The binder covered a mixed nonpolar and charged surface of an ATP-binding protein from Beutenbergiaceae, comprising a helical patch of proline, leucine and methionine side chains, a loop carrying aspartates and a valine, and neighboring helices. All structures and outcomes described here were computed predictions, and none was measured in a laboratory.

Target sequence: MSVVMMCGPSGSGKSTFARTLERDGAVRLSFDVALHERGLTPLTTPPDVMAEVDADLRTRLADLVAGGRDVVLDLTFSTRAMRAEWRALIRTTGVEPVTVYLEVPRPELERRLARRGGAGADDVALTPEQIREHLDTFEPPTADEGPLRIVRQEEPTH

Starting binder sequence: DFLAEFARLSEEERRERLRRYLRHSTPYQPVLEPVLFRLADSGRLRGMTWEEFVDEFREYVRRERRR

Here is the predicted structure of the unmutated complex.
């Protein structure tokens, strides 16, 4: 049995990759899906409700691992601190998680993020400066954190 | 509540509180910080609901897009 922690900035394709694991039998736990099921978006969710959803996902993870299910965590995992916290939690179940880092060239990430419009209730279009700042805050994982798999996407030619 | 507490915190404490909150709110940190700090510094966060804050945030973003 396995627990995968999806890692990469917005635009890296974490949910797409996580869904391939889901098709292969893993249970995908997604913060955005959990909010959507409550009729909420990241922006419209008050912090106390955020904490409630977080606690629910932690409980669901423990139950799934105890039931022998493979799990993929489709969460942000943008910082070492967050990854360390969740890794410690997962280890209490007796499972060593693997971080799967989707490495995408920065120009491609910038292009993907620039294409996002403000069409949805929470779909706030970022300026180029805000995109750069968002990408600058992402902390790439390193092997000293625990098992790490890097999935590399090369920039398209043409 | 988060907004009322945020208004009372020091600048350093505000940054840490916001970082913990935004672990789940992936791309918005660069936009949320200036809005929250401005509202806190002007005294407008006192008594503000989350819904009212979201309205302020969306208006801020609309203004920024107009350049």
């Amino acid at each position: 049995m396995s627990v995968v922690m999806m890692c990469g900035p917005s635009g890296s394709g974490k949910s797409t990759f996580a869904r391939t694991l889901e098709r292969d039998g893993a249970v995908r736990l997604s913060f955005d899906v959990a909010l959507h099921e409550r009729g909420l978006t990241p922006l419209t969710t008050p912090p106390d409700v955020m904490a409630e959803v977080d606690a629910d996902l932690r409980t669901r993870l423990a139950d799934l691992v105890a039931g022998g299910r493979d799990v993929v965590l489709d969460l942000t995992f943008s910082t070492r601190a967050m990854r360390a916290e969740w890794r410690a939690l997962i280890r209490t179940t007796g499972v060593e998680p693997v971080t799967v880092y989707l490495e995408v060239p920065r120009p491609e990430l910038e292009r993907r993020l620039a294409r996002r419009g403000g069409a949805g209730a929470d779909d706030v279009a970022l300026t180029p400066e805000q995109i750069r700042e968002h990408l600058d805050t992402f902390e790439p994982p390193t092997a000293d954190e625990g098992p790490l798999r890097i999935v590399r996407q090369e920039e398209p030619t043409h | 509540d988060f907004l009322a507490e945020f208004a009372r915190l020091s600048e350093e404490e505000r940054r840490e509180r916001l970082r913990r909150y935004l672990r789940h709110s992936t791309p918005y940190q660069p936009v949320l910080e200036p809005v929250l700090f401005r509202l806190a510094d002007s005294g407008r966060l006192r008594g503000m609901t989350w819904e009212e804050f979201v309205d302020e945030f969306r208006e801020y973003v609309r203004r920024e897009r107009r350049r």

In the starting model, binder Phe2, Tyr21 and Trp50 gathered around target Pro47, while binder Val54, Phe57 and Arg58 covered target Leu43. Binder His24 lay against target Phe31, Met50 and Asp54, and binder Tyr28 met the target loop at Asp122 and Val124. Each design was made from, and compared with, the best sequence so far, termed the parent sequence.

Design 1 changed Ser25 to Phe and Thr26 to Gly, which tended to improve predicted binding. On binder helix 2, the small serine had only grazed target Pro42 and Met50, whereas the ring packed against both and against Phe31 and Leu35, plausibly burying more nonpolar surface. The adjacent loop residue, now glycine, lost its backbone hydrogen bond to target His134. Both edits were carried forward.

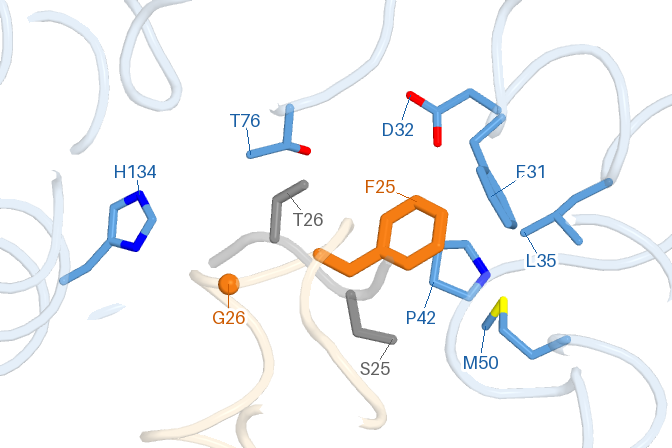
Ser25 to Phe and Thr26 to Gly, with old side chains gray, new ones orange, and target residues including Phe31, Pro42, Met50 and His134 blue. Only one of the repeated predictions is pictured each time, with dashes for its possible hydrogen bonds; some don't hold up in repeat predictions, and the text doesn't count them.

Due to Tyr28 to Met, Phe57 to Met and Arg65 to Asn, the modelled interaction in design 2 was severely undermined. Met28, on binder helix 3, retained target Val124 but lost the tyrosine's other packing and its hydrogen bond to Asp122. Neutral Asn65, on helix 4, gave up a salt bridge and hydrogen bond to target Asp123, while Met57 still touched target Leu43. The edits were discarded.

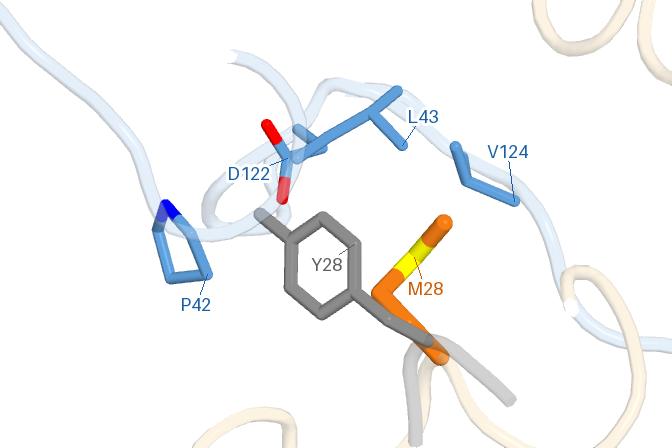
Tyr28 to Met, with target Pro42, Leu43, Asp122 and Val124.

Introduced into the parent sequence, Phe2 to Trp, Tyr21 to Leu and Pro27 to Leu produced a large loss in predicted binding in design 3. The original residues had contacted target Thr45, Pro47, Met50 and His134. The edited binder could not be placed reliably, so no new contacts were available to explain the loss.

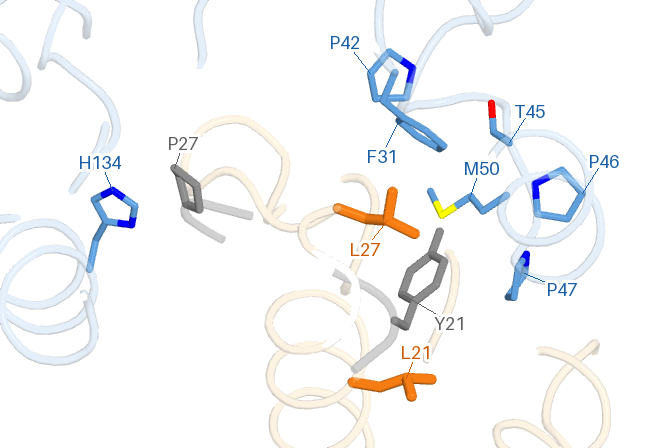
Tyr21 to Leu and Pro27 to Leu, with target Thr45, Pro47, Met50 and His134.

Design 4 combined Pro27 to Ile and Val61 to Ala, which tended to worsen computed binding. In the binder loop, isoleucine added target Leu113 and Leu126 to the proline's His134 contact, while Ala61 hardly reached the target. Losses elsewhere, including the salt bridge from binder Arg23 to target Asp54, may have outweighed this packing.

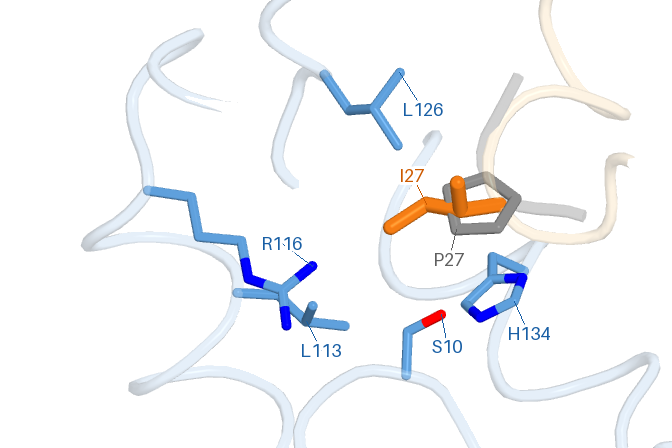
Pro27 to Ile, with target Leu113, Arg116, Leu126 and His134.

With Pro27 to Ile and Pro34 to Arg, the predicted interaction in design 5 was about as strong as before. Ile27 made the same contacts, and Arg34 gave a previously unengaged helix 3 position a salt bridge to target Glu133. The binder shifted, however, and its Tyr21 lost target Thr45 and Met50, possibly offsetting the gains. The parent sequence was retained.

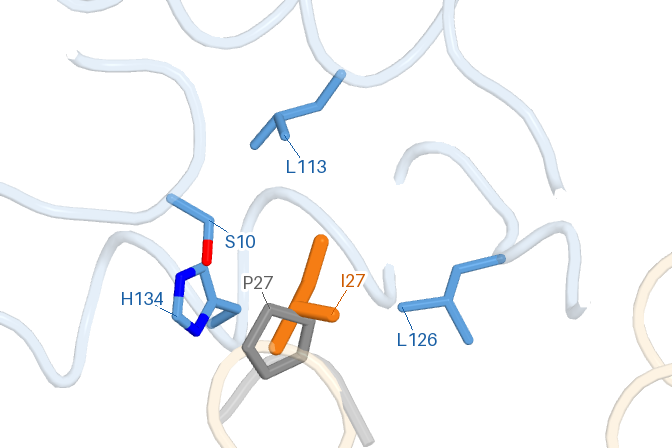
Pro27 to Ile, with target Ser10, Leu113, Leu126 and His134.

In design 6, Pro27 to Ile and Gln29 to Arg produced a loss in expected binding. Here Ile27 made no lasting target contact, and position 29 made none before or after. Nothing evidently replaced the proline's packing on target His134 or the lost salt bridge from binder Arg23 to target Asp54.

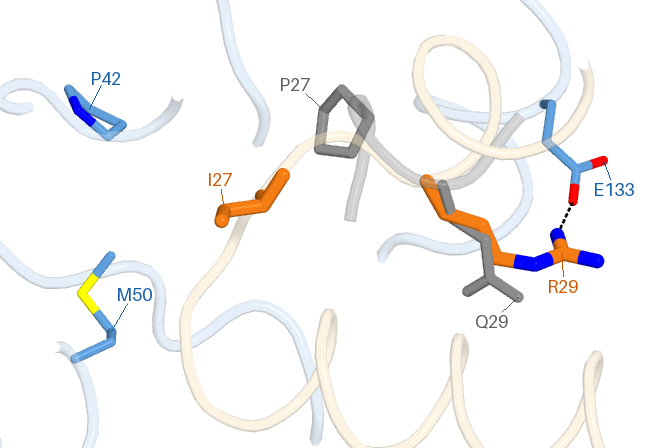
Pro27 to Ile and Gln29 to Arg, with target Pro42, Met50 and Glu133 and the old binder superposed on the new pose.

Design 7 carried Leu18 to Ala, Pro27 to Ile and Pro34 to Arg, which tended to improve modelled binding. In a shifted pose, Ile27 again reached target Leu113, Leu126 and His134, and Arg34 paired with target Glu133. Only Ala18 distinguished this design from design 5, so it made the difference in this background. Neither residue at that helix 2 position held a target contact, which suggested an indirect effect. All three edits entered the parent sequence.

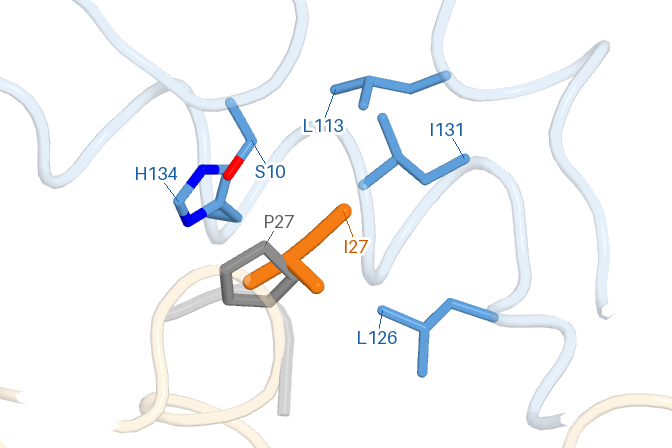
Pro27 to Ile, with target Leu113, Leu126, Ile131 and His134.

Owing to His24 to Phe and Val31 to Gly, the computed interaction in design 8 was greatly weakened. His24 had packed against target Phe31 and hydrogen-bonded to Asp54; phenylalanine, whose ring cannot make that bond, only brushed Asp54 and Met82. Gly31 lost the valine's contact with target Gln130 and may also have loosened binder helix 3.

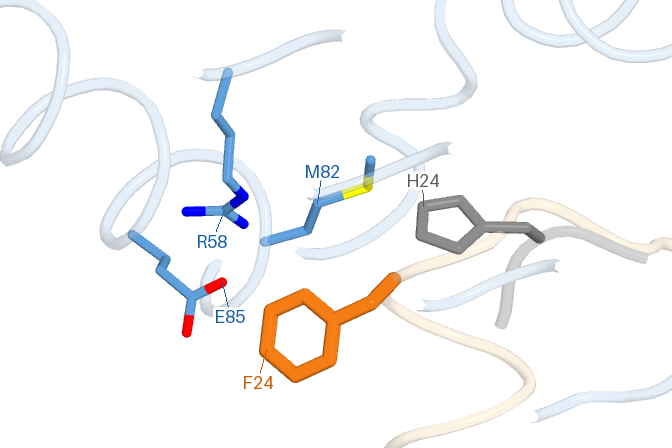
His24 to Phe, with target Arg58, Met82 and Glu85 and the old binder superposed on the new pose.

Placed in the parent sequence, Asp1 to Glu, Pro30 to Lys and Tyr60 to Asn produced essentially no net change in predicted binding in design 9. Lys30 kept target Glu133 and added Thr137, but Glu1 brought its negative charge near target Asp48, perhaps cancelling any benefit. Position 60 remained marginal to the interface. The edits were not kept.

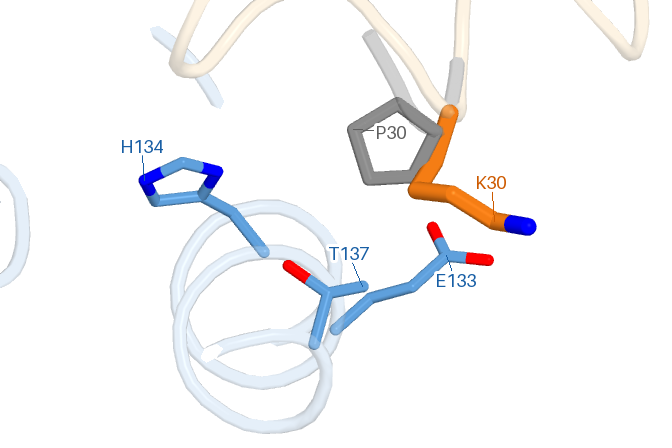
Pro30 to Lys, with target Glu133, His134 and Thr137.

Design 10 changed Leu22 to Arg, Phe25 to Met and Val54 to Ile, which tended to reduce expected binding. Phe25 had covered target Pro42, Leu43, Pro47 and Met50, and the flexible methionine held none of them, a likely but unisolated cause. Arg22 lost a slight contact with target Pro47, while Ile54 preserved the packing on target Leu43.

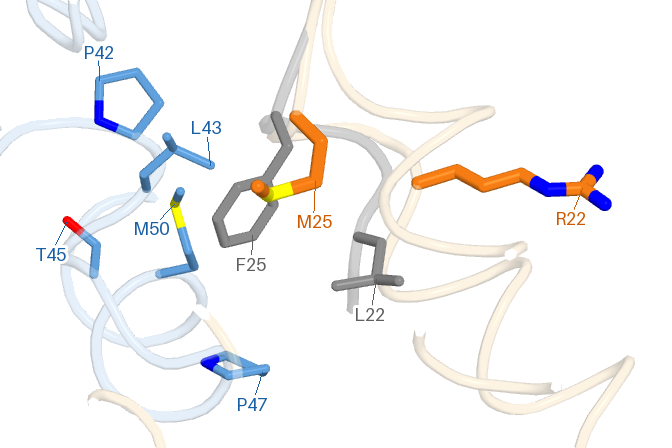
Phe25 to Met and Leu22 to Arg, with target Pro42, Leu43, Pro47 and Met50.

Due to His24 to Arg, Gly26 to Tyr and Arg65 to Phe, the predicted interaction in design 11 was strongly undermined. Arg24 formed a salt bridge with target Asp54 but approached the positive target Arg58. Tyr26 gained target Ser10 and Thr76, and Phe65 stayed on the target loop without the hydrogen bond to Ala125. Charge repulsion or loss of glycine's backbone freedom may have outweighed the added contacts.

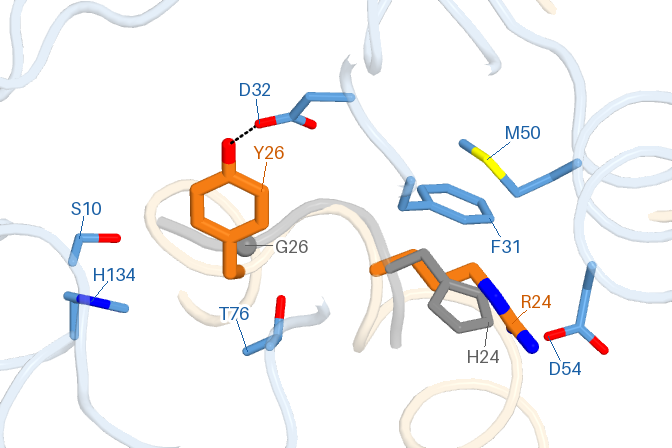
His24 to Arg and Gly26 to Tyr, with target Ser10, Phe31, Asp54, Thr76 and His134.

Introduced together in design 12, Glu5 to Arg and Phe25 to Tyr produced a gain in modelled binding. On binder helix 1, arginine replaced an unengaged glutamate and formed a salt bridge with target Asp48. Tyr25 kept aromatic packing on target Pro42, Pro47 and Met50 and added a hydrogen bond to the Thr45 backbone, as its hydroxyl would allow. Both edits were carried forward.

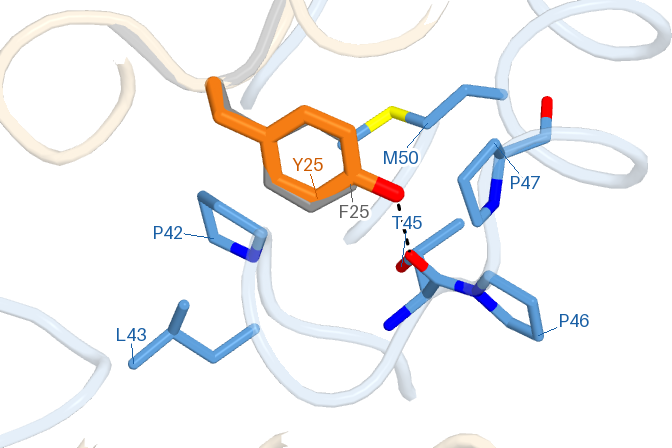
Phe25 to Tyr, with target Pro42, Thr45, Pro47 and Met50.

Design 13 paired Arg34 to His with Phe57 to Tyr, which tended to worsen predicted binding sharply. His34 lost the salt bridge to target Glu133. On binder helix 4, Tyr57 kept target Leu43 but exchanged Val124 for Asp122, hydrogen-bonding to its backbone. The binder moved, possibly to accommodate the hydroxyl, and its Arg5 separated from target Asp48.

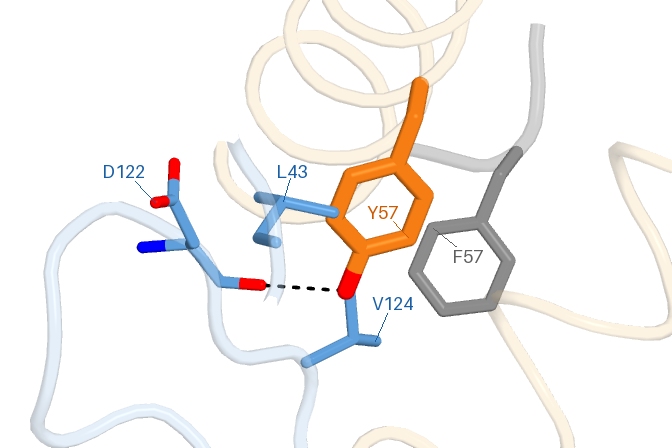
Phe57 to Tyr, with target Leu43, Asp122 and Val124.

As a result of Phe2 to Tyr and Phe57 to Gly, the computed interaction in design 14 was much weaker. Tyr2 rested on target Pro47 as phenylalanine had, but Gly57 abandoned target Leu43 and Val124, and the binder's Arg5 salt bridge was lost again. Removing the ring probably left a gap and may have destabilized helix 4.

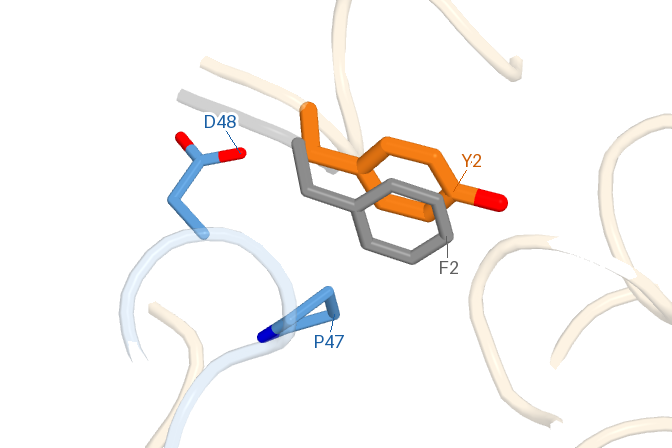
Phe2 to Tyr, with target Pro47 and Asp48.

Added to the parent sequence, Arg5 to His and Arg34 to His produced little net change in predicted binding in design 15. Both salt bridges disappeared, although His34 still packed against and hydrogen-bonded to target Glu133. This tolerance suggested that Tyr25 mattered more than Arg5 in design 12, and Tyr57 more than His34 in design 13. The parent sequence was retained.

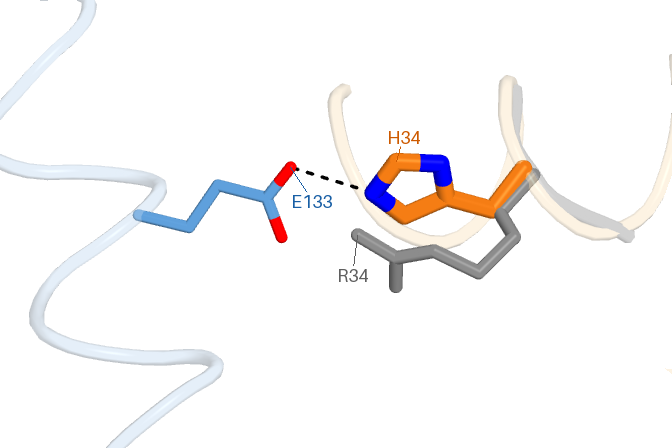
Arg34 to His, with target Glu133.

Design 16 changed Arg23 to Leu and Val31 to Ser, which tended to weaken modelled binding. Leu23 escaped the like charge of target Arg58 and reached Thr76 and Thr137, but surrendered packing on Met82 and a salt bridge to Glu85. Ser31 hydrogen-bonded to target Gln130 where valine had packed. The pose shifted and binder His24 lost its packing on target Met50 and Asp54, which may have contributed.

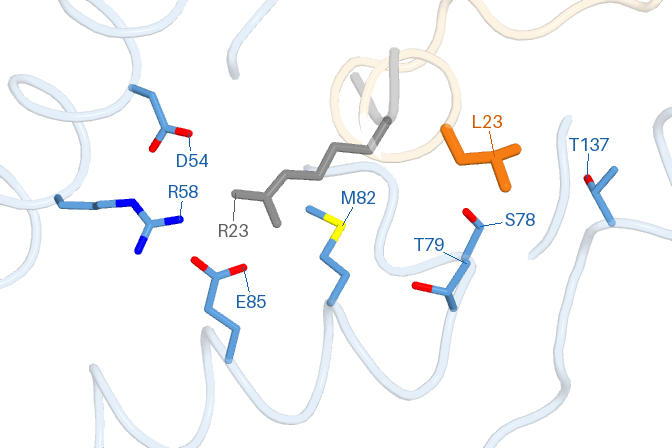
Arg23 to Leu, with target Asp54, Arg58, Met82, Glu85 and Thr137.

The best design overall was design 12, whose predicted binding was far better than that of the start and whose interface was modelled with confidence. It carried Glu5 to Arg, Leu18 to Ala, Ser25 to Tyr, Thr26 to Gly, Pro27 to Ile and Pro34 to Arg.

Final binder sequence: DFLARFARLSEEERRERARRYLRHYGIYQPVLERVLFRLADSGRLRGMTWEEFVDEFREYVRRERRR

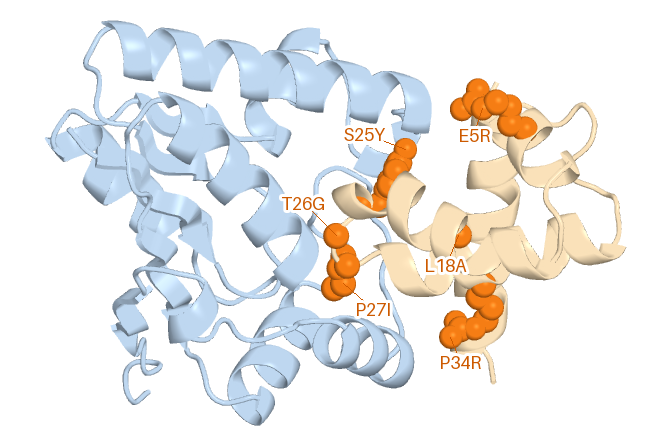
The whole final complex, with the target pale blue, the binder pale orange and side chains that differ from the start as orange spheres.

The predictions favored aromatic coverage of the target's nonpolar patches: binder Phe2, Tyr21, Tyr25 and Trp50 around target Pro47, and binder Tyr28 and Phe57 across target Leu43 and Val124. They also favored polar partners for the target's acidic residues, with binder His24 beside Asp54 and binder Arg23 at Glu85, and retained binder Arg65 against the target loop backbone. Arginines at binder positions 5 and 34 supplied salt bridges but could be replaced together by histidines. Binder Ile27 was favored only alongside both Ala18 and Arg34.

The predictions disfavored designs that removed the ring at binder position 25, 28 or 57, added a hydroxyl at 57, placed phenylalanine or arginine at 24, or placed leucine at 23. Because each of these edits came with others, its individual cost remained an inference.